Researcher: The target is a Saposin B-type domain-containing protein from Diabrotica balteata.

Target sequence: MKTTLFLAVLACVGLTVYGQKNDFFCDTCVSFATAIQNFVKEEIPLDQVEKDAQALCDLLPGDLKTFCEKDLLPEVEKIYNAVSSTSPQEICQDLELC

Starting antibody Fv, numbered sequentially along each chain: VH: EVQLQESGPSLVKPSQTLSLTCSVTGDSITSGYWSWIRKFPGNKLEYMGYILTSGYAIYHPSLKSRISITRDTSKNQHYLQLSSVTTEDTATYYCANAKLDYWGEGTLVTVSA VL: DIVLTQSPATLSVTPGDSVSLSCRASQSVGFFLHWYQQKSHESPRLLIKYISELQSGIPSRFSGSGSGTDFTLSINSVETEDFGMYFCQQGLNFPFTFGGGTKLEIK

In silico complex, binder last:
Amino acid sequence: MKTTLFLAVLACVGLTVYGQKNDFFCDTCVSFATAIQNFVKEEIPLDQVEKDAQALCDLLPGDLKTFCEKDLLPEVEKIYNAVSSTSPQEICQDLELC
Amino acid sequence: EVQLQESGPSLVKPSQTLSLTCSVTGDSITSGYWSWIRKFPGNKLEYMGYILTSGYAIYHPSLKSRISITRDTSKNQHYLQLSSVTTEDTATYYCANAKLDYWGEGTLVTVSA
Amino acid sequence: DIVLTQSPATLSVTPGDSVSLSCRASQSVGFFLHWYQQKSHESPRLLIKYISELQSGIPSRFSGSGSGTDFTLSINSVETEDFGMYFCQQGLNFPFTFGGGTKLEIK
């Protein structure tokens, strides 16, 4: 049901179909890692970032929220520790989401 | 029904601190992120920063040395302070939720001597 | 900062015309591209989120398309209530940024 609703929305625009779903997961990972990178730049401690990370997922629509909760939230500490030396794009490639 | 309302002075002198209040009804300010945006004369919009569920804030880098976003959870309000203002800070100031689908009415703040 | 360039700056049309407004990003914003309408003396109103998802309550004559760096807001058969400013906004990289706007006005 979730996937069907998402595809129906994409089909209405005529440009993106089933095959672009993986690009959305990559974009979502990059957005999530970028937000954590900014939290690290503001010196927000890991335990507070972990508490705030659910709210990042809550901003996302439908299947992307579920993807964020299932596949990104468990990686928060790993991302937090990596963003000072590794770009969000590279982190998401290392997580095999890009 | 989430509603947001900005309040504060409409005229501020250069070098002073601009202080605005955003009052939120219909949702708890601890359940998500909340934003401040301003619109300059000439229709340029700037995302100033946002406050996290934890109470920490993230600021536009150009404003970081003089901006503060804080909250009072018992009043369900969040606040913008911008220090050392100049005439270039003259703008309409909006508060909004993180998704930017709920905006306050906006308040024009003029910085002039 | 990601710069969003909107064109044209002003678009003069007659009600019933169909129009397209352009937004170009200085680097890829993924699907984190949103569109707002702002009428005189009003707050911005979210029209379209994530390139093409129509916000609840927005008429179906509005649609969005594009990918990566090039995005379009389309209005099929402009109505008199549609005149005003239109802004694109990227939500991928902080600081989040807005385009300079397109003014849709009556010819």

Modeller: Every structure and binding outcome discussed here is computed, not measured.

Researcher: With H: and L: marking the antibody's heavy and light chains, and target residues unprefixed, how does a candidate with H:Y33F in CDR-H1 and H:L52T in CDR-H2 compare with the start?

Modeller: Predicted binding is stronger, and both edits carry forward. At H:33, phenylalanine gives up tyrosine's hydrogen bond to the D52 backbone, keeps the packing on D52, A55 and L56, and adds F39. At H:52, threonine touches F39 and D52 as leucine did, and also hydrogen-bonds to D52. The pair plausibly suits an acid set among hydrophobic residues, though neither edit can be credited alone.

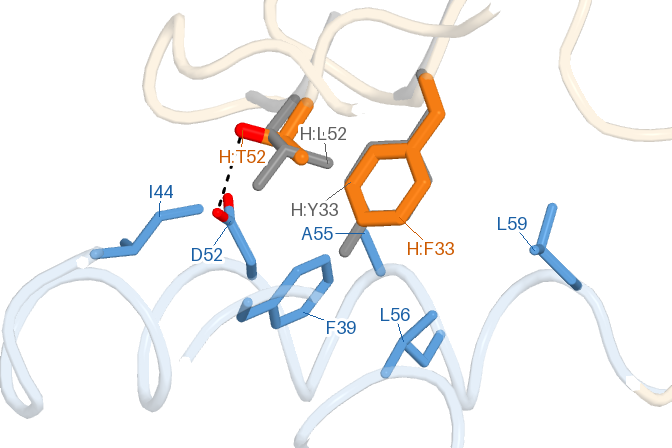
H:Y33F and H:L52T by target F39, D52, A55 and L56, with old side chains gray, new ones orange and target residues blue. In every panel, a dashed line is a polar contact in that particular model; some don't hold up in repeat predictions, and the text doesn't count them.

Researcher: What does H:T52R do to that design?

Modeller: Predicted affinity falls sharply. Threonine fits against F39 and bonds to D52, whereas the arginine candidate cannot be placed reliably on the target. Arginine could in principle pair with D52, but it may be too long for this spot.

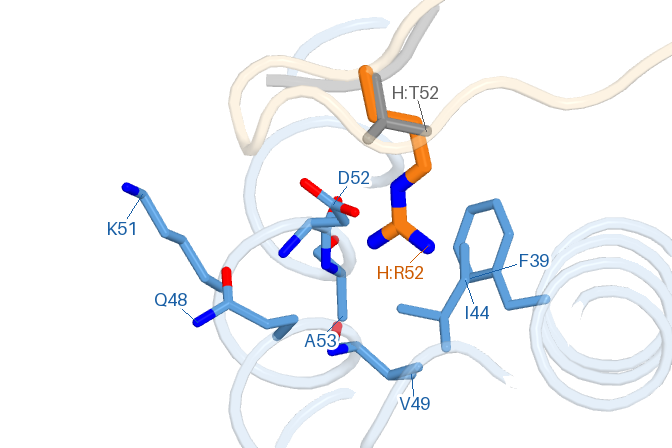
H:T52R laid onto the earlier design's pose, near target F39, Q48, K51 and D52.

Researcher: And L:F32L, in CDR-L1?

Modeller: It underperforms the best design so far in silico. Phenylalanine lies against D27, T28, S31 and L60, while leucine only grazes D27 and S31. A hydrogen bond from H:T53 to D52 also disappears. The broad ring seems to cover a surface that leucine cannot.

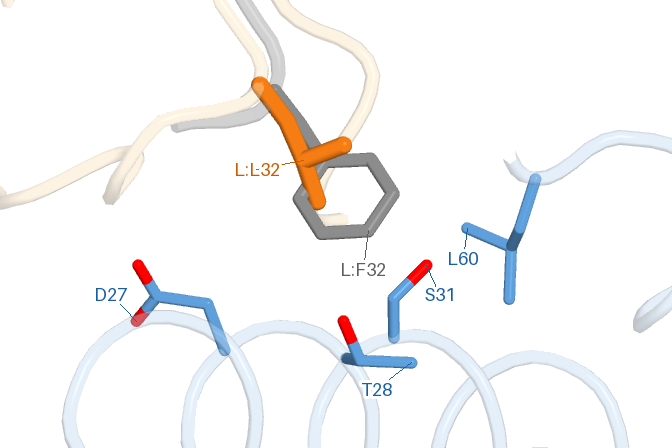
L:F32L with target D27, T28, S31 and L60.

Researcher: How does H:Y50H fare, in CDR-H2?

Modeller: The calculation disfavors it. Tyrosine rests against F39, but histidine makes no consistent contact with the target, and again an H:T53 hydrogen bond to D52 is lost. The smaller, more polar ring is probably a poorer partner for F39.

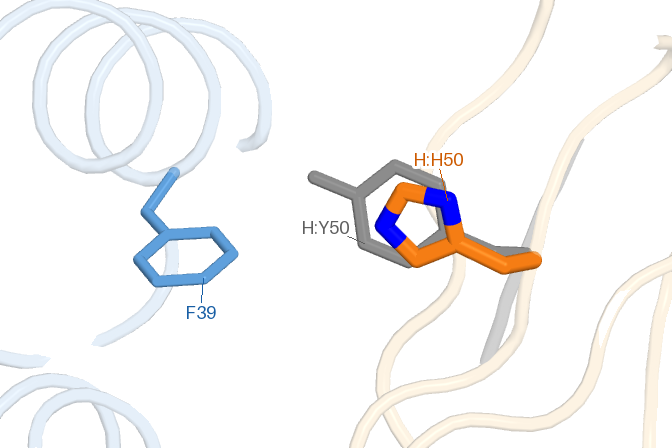
H:Y50H with target F39.

Researcher: What about H:T53V, in the same loop?

Modeller: It is predicted to boost binding and joins the best design so far. Valine keeps the backbone hydrogen bond to D52 and drops the one from threonine's hydroxyl, which does not explain a gain. Valine has nearly the same shape with a methyl in place of that hydroxyl, so perhaps a nonpolar group sits more comfortably here.

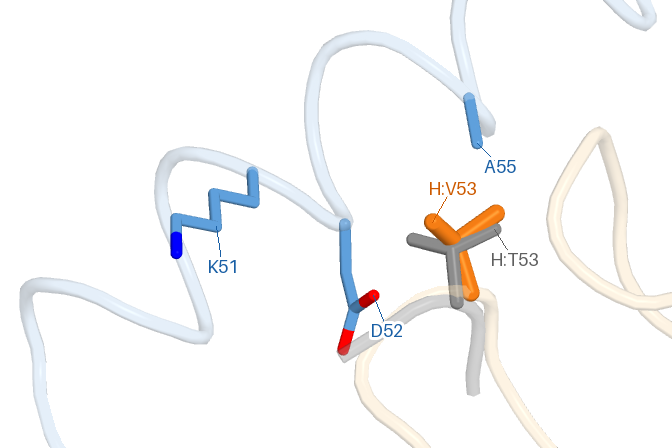
H:T53V with target K51, D52 and A55.

Researcher: Does L:F31Y in CDR-L1 change anything?

Modeller: Predicted binding is about the same, so phenylalanine stays. Tyrosine retains the backbone hydrogen bond to D27 and the contact with L64, but no longer packs against F24 or D27. Either aromatic ring appears acceptable.

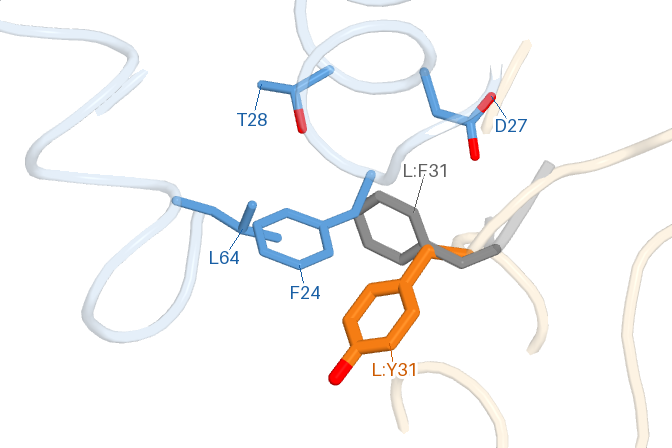
L:F31Y with target F24, D27, T28 and L64.

Researcher: What happens with H:A57D, in CDR-H2?

Modeller: Predicted binding is weaker. Alanine and aspartate both just brush E42, so the contacts offer no explanation. Repulsion between the new negative charge and that glutamate is one possibility.

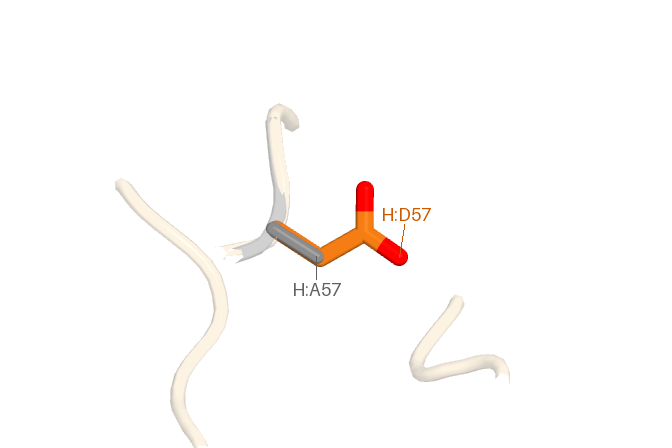
H:A57D, with no target residue close enough to be drawn.

Researcher: And H:K99R, in CDR-H3?

Modeller: Predicted affinity holds level, and lysine is retained. Both side chains lie against L59, and arginine adds hydrogen bonds to the backbone of D58 and L59. Those bonds may only repay the cost of shedding water and fixing a flexible side chain.

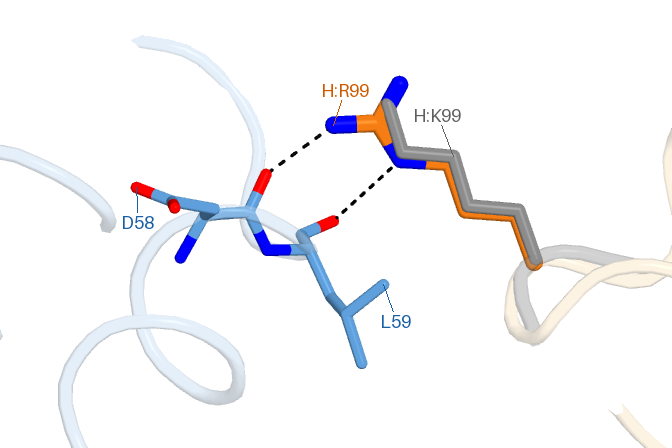
H:K99R with target D58 and L59.

Researcher: How about H:F33Y together with H:K99Q?

Modeller: The pair is predicted to diminish binding. Restoring tyrosine at H:33 brings back its hydrogen bond to the D52 backbone but loses F39. Glutamine at H:99 still touches L59, while removing a positive charge near the acidic D58. Either edit could be responsible, although the result fits the idea that reaching F39 is worth more than that bond.

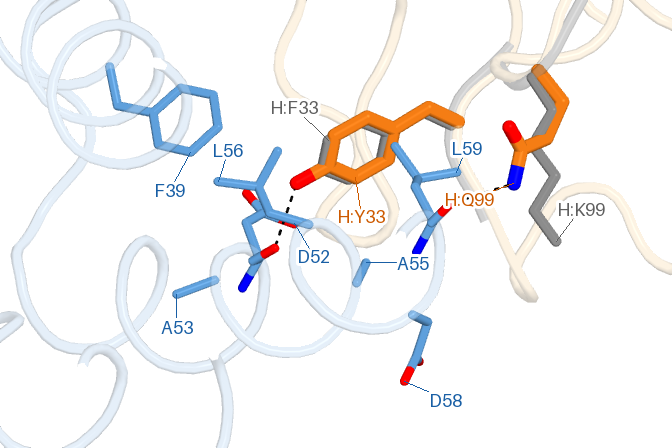
H:F33Y and H:K99Q with target F39, D52, A55, L56, D58 and L59.

Researcher: What does H:S54G do, in CDR-H2?

Modeller: It is disfavored by the calculation. Serine packs against Q48 and hydrogen-bonds to D52 through both backbone and side chain. Glycine keeps only the backbone bond and may also loosen the loop. Unlike the hydroxyl at H:53, this one looks useful.

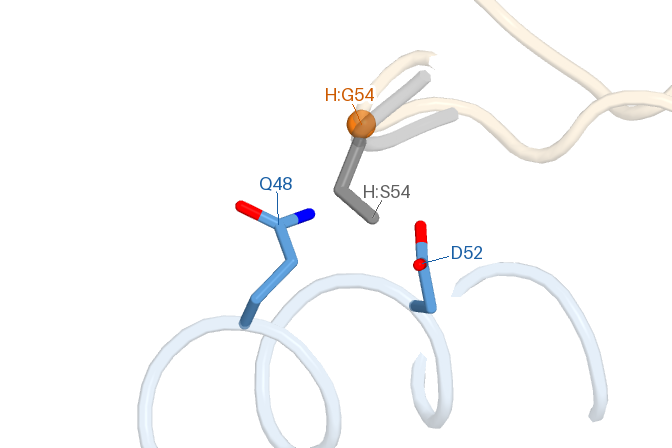
H:S54G with target Q48 and D52.

Researcher: How does L:F32L fare now that H:V53 is in place?

Modeller: Predicted affinity falls again. The ring's contacts with D27, T28, S31 and L60 shrink to glancing ones with D27 and S31. No heavy-chain bond is lost this time, which points to the missing ring itself as the cause.

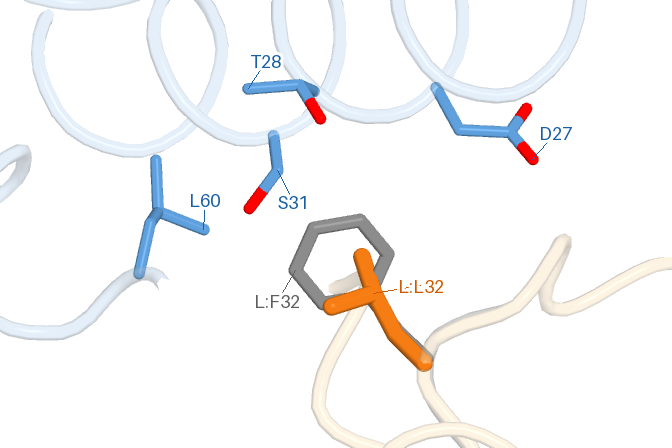
L:F32L in the design carrying H:V53, with target D27, T28, S31 and L60.

Researcher: What about L:N93T, in CDR-L3?

Modeller: The calculation has no real preference, so asparagine remains. It skims V30 and T34, and threonine skims only T34. With so little contact, one small polar residue seems as good as the other.

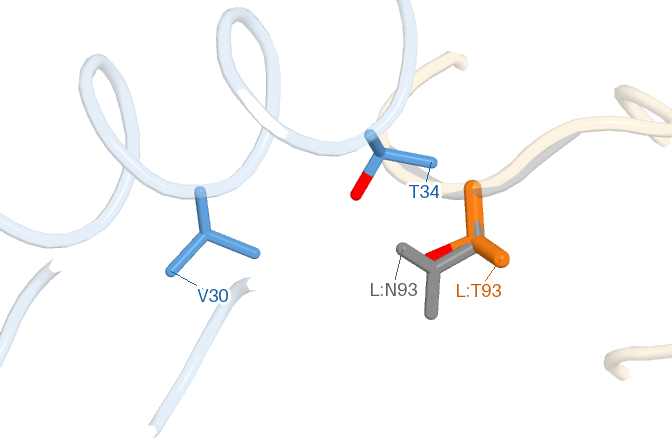
L:N93T with target V30 and T34.

Researcher: And L:G30T with L:F31R, both in CDR-L1?

Modeller: That candidate underperforms in silico. Threonine presses on D27, which glycine hardly reaches. Arginine keeps F24 but loses phenylalanine's contacts with L64 and D27, including the backbone hydrogen bond. The neighboring L:F32 also comes away from D27 and T28. The loop's fit seems disturbed, but the two edits' effects cannot be separated.

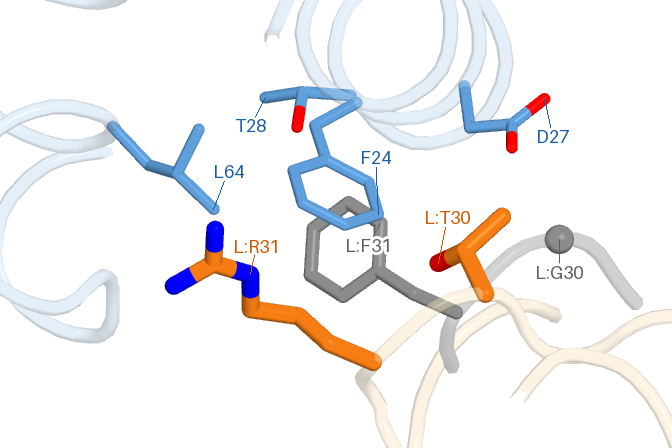
L:G30T and L:F31R with target F24, D27, T28 and L64.

Researcher: What comes of L:F94D, in CDR-L3?

Modeller: Predicted binding is weaker. Phenylalanine only lightly touches T34 and N38, whereas aspartate packs on N38 and hydrogen-bonds to it, so the contacts do not account for the drop. An added negative charge may be costly against this acidic target, or the ring may help support the antibody's own loops.

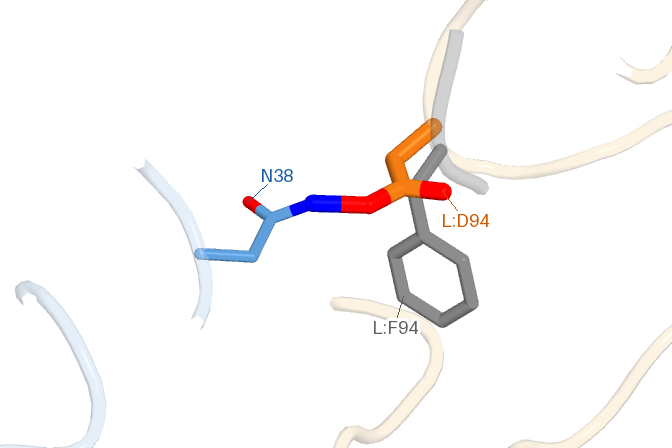
L:F94D with target N38.

Researcher: How does L:L92F do, in the same loop?

Modeller: It outperforms the best design so far in silico and is kept. Leucine touches only S31. Phenylalanine spreads across D27, V30 and S31, and a backbone hydrogen bond to S31 appears. The larger, flat side chain probably covers more of this helix, next to the patch under L:F32.

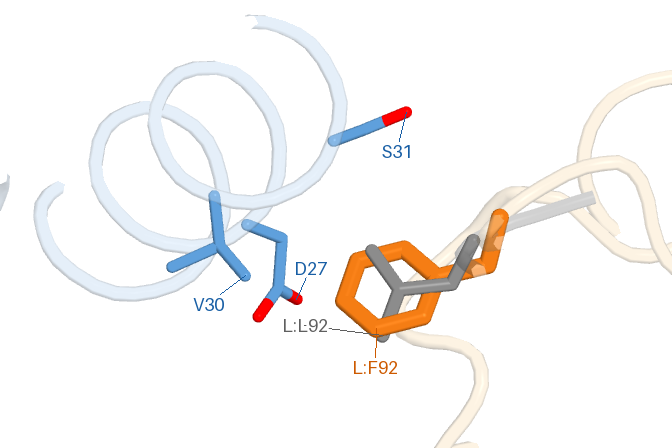
L:L92F with target D27, V30 and S31.

Researcher: And H:F33R?

Modeller: Predicted affinity falls. Phenylalanine sits against F39, D52, A55 and L56, while arginine makes only faint contact with L56 and L59 and forms no salt bridge to D52. H:Y50 and H:T52 both lose F39, and H:V53 shifts from K51 to A55. The ring appears to hold together a packed cluster that a flexible, charged side chain cannot.

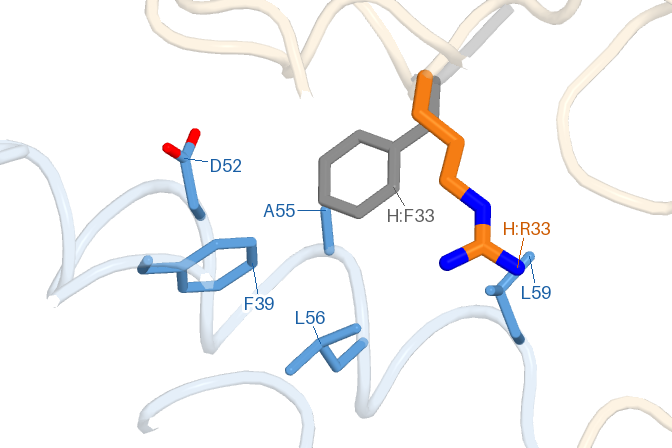
H:F33R with target F39, D52, A55, L56 and L59.

Researcher: Which design is best overall?

Modeller: The one carrying H:Y33F, H:L52T, H:T53V and L:L92F. Its predicted binding is much stronger than the starting antibody's, and its interface is modelled with confidence.

Final sequence: VH: EVQLQESGPSLVKPSQTLSLTCSVTGDSITSGFWSWIRKFPGNKLEYMGYITVSGYAIYHPSLKSRISITRDTSKNQHYLQLSSVTTEDTATYYCANAKLDYWGEGTLVTVSA VL: DIVLTQSPATLSVTPGDSVSLSCRASQSVGFFLHWYQQKSHESPRLLIKYISELQSGIPSRFSGSGSGTDFTLSINSVETEDFGMYFCQQGFNFPFTFGGGTKLEIK

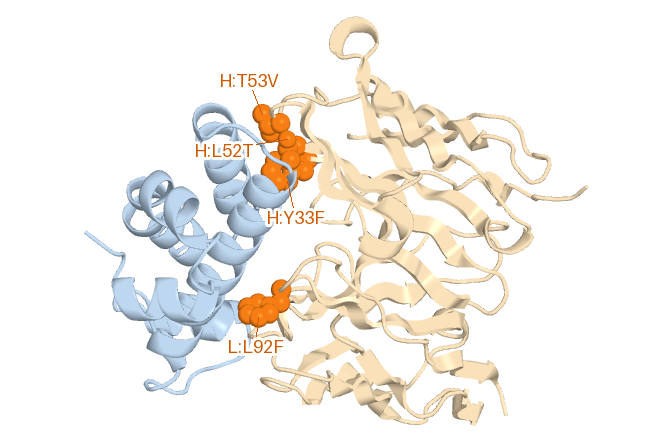
The whole final complex, with the target pale blue, the antibody pale orange and side chains that differ from the start as orange spheres.

Researcher: So what does this target want from a binder?

Modeller: Around target F39 and D52, the predictions favor close packing with well-placed hydrogen bonds. That means aromatic rings at H:F33 and H:Y50, small hydroxyl-bearing residues at H:T52 and H:S54 to bond with D52, and nonpolar H:V53, which packs on K51 while its backbone bonds to D52.

Along the target helix from F24 to S31, they favor aromatic cover: phenylalanine at L:32 and L:92, and phenylalanine or tyrosine at L:31. Lysine or arginine serves at H:99 against L59, and asparagine or threonine at L:93.

Several unedited residues complete the modelled interface, though their preferences are untested. H:Y56 lies on I44, P45 and Q48, and H:I58 on N38, F39 and E42. H:K64 forms a salt bridge with E42, while H:A98 and L:Y50 engage L59.

The predictions disfavor arginine at H:33 or H:52 despite the nearby D52, aspartate at H:57 or L:94, smaller replacements for the rings at H:50 and L:32, and glycine at H:54. An extra hydrogen bond does not reliably raise predicted affinity here, and the calculation generally favors designs that preserve or extend the aromatic packing.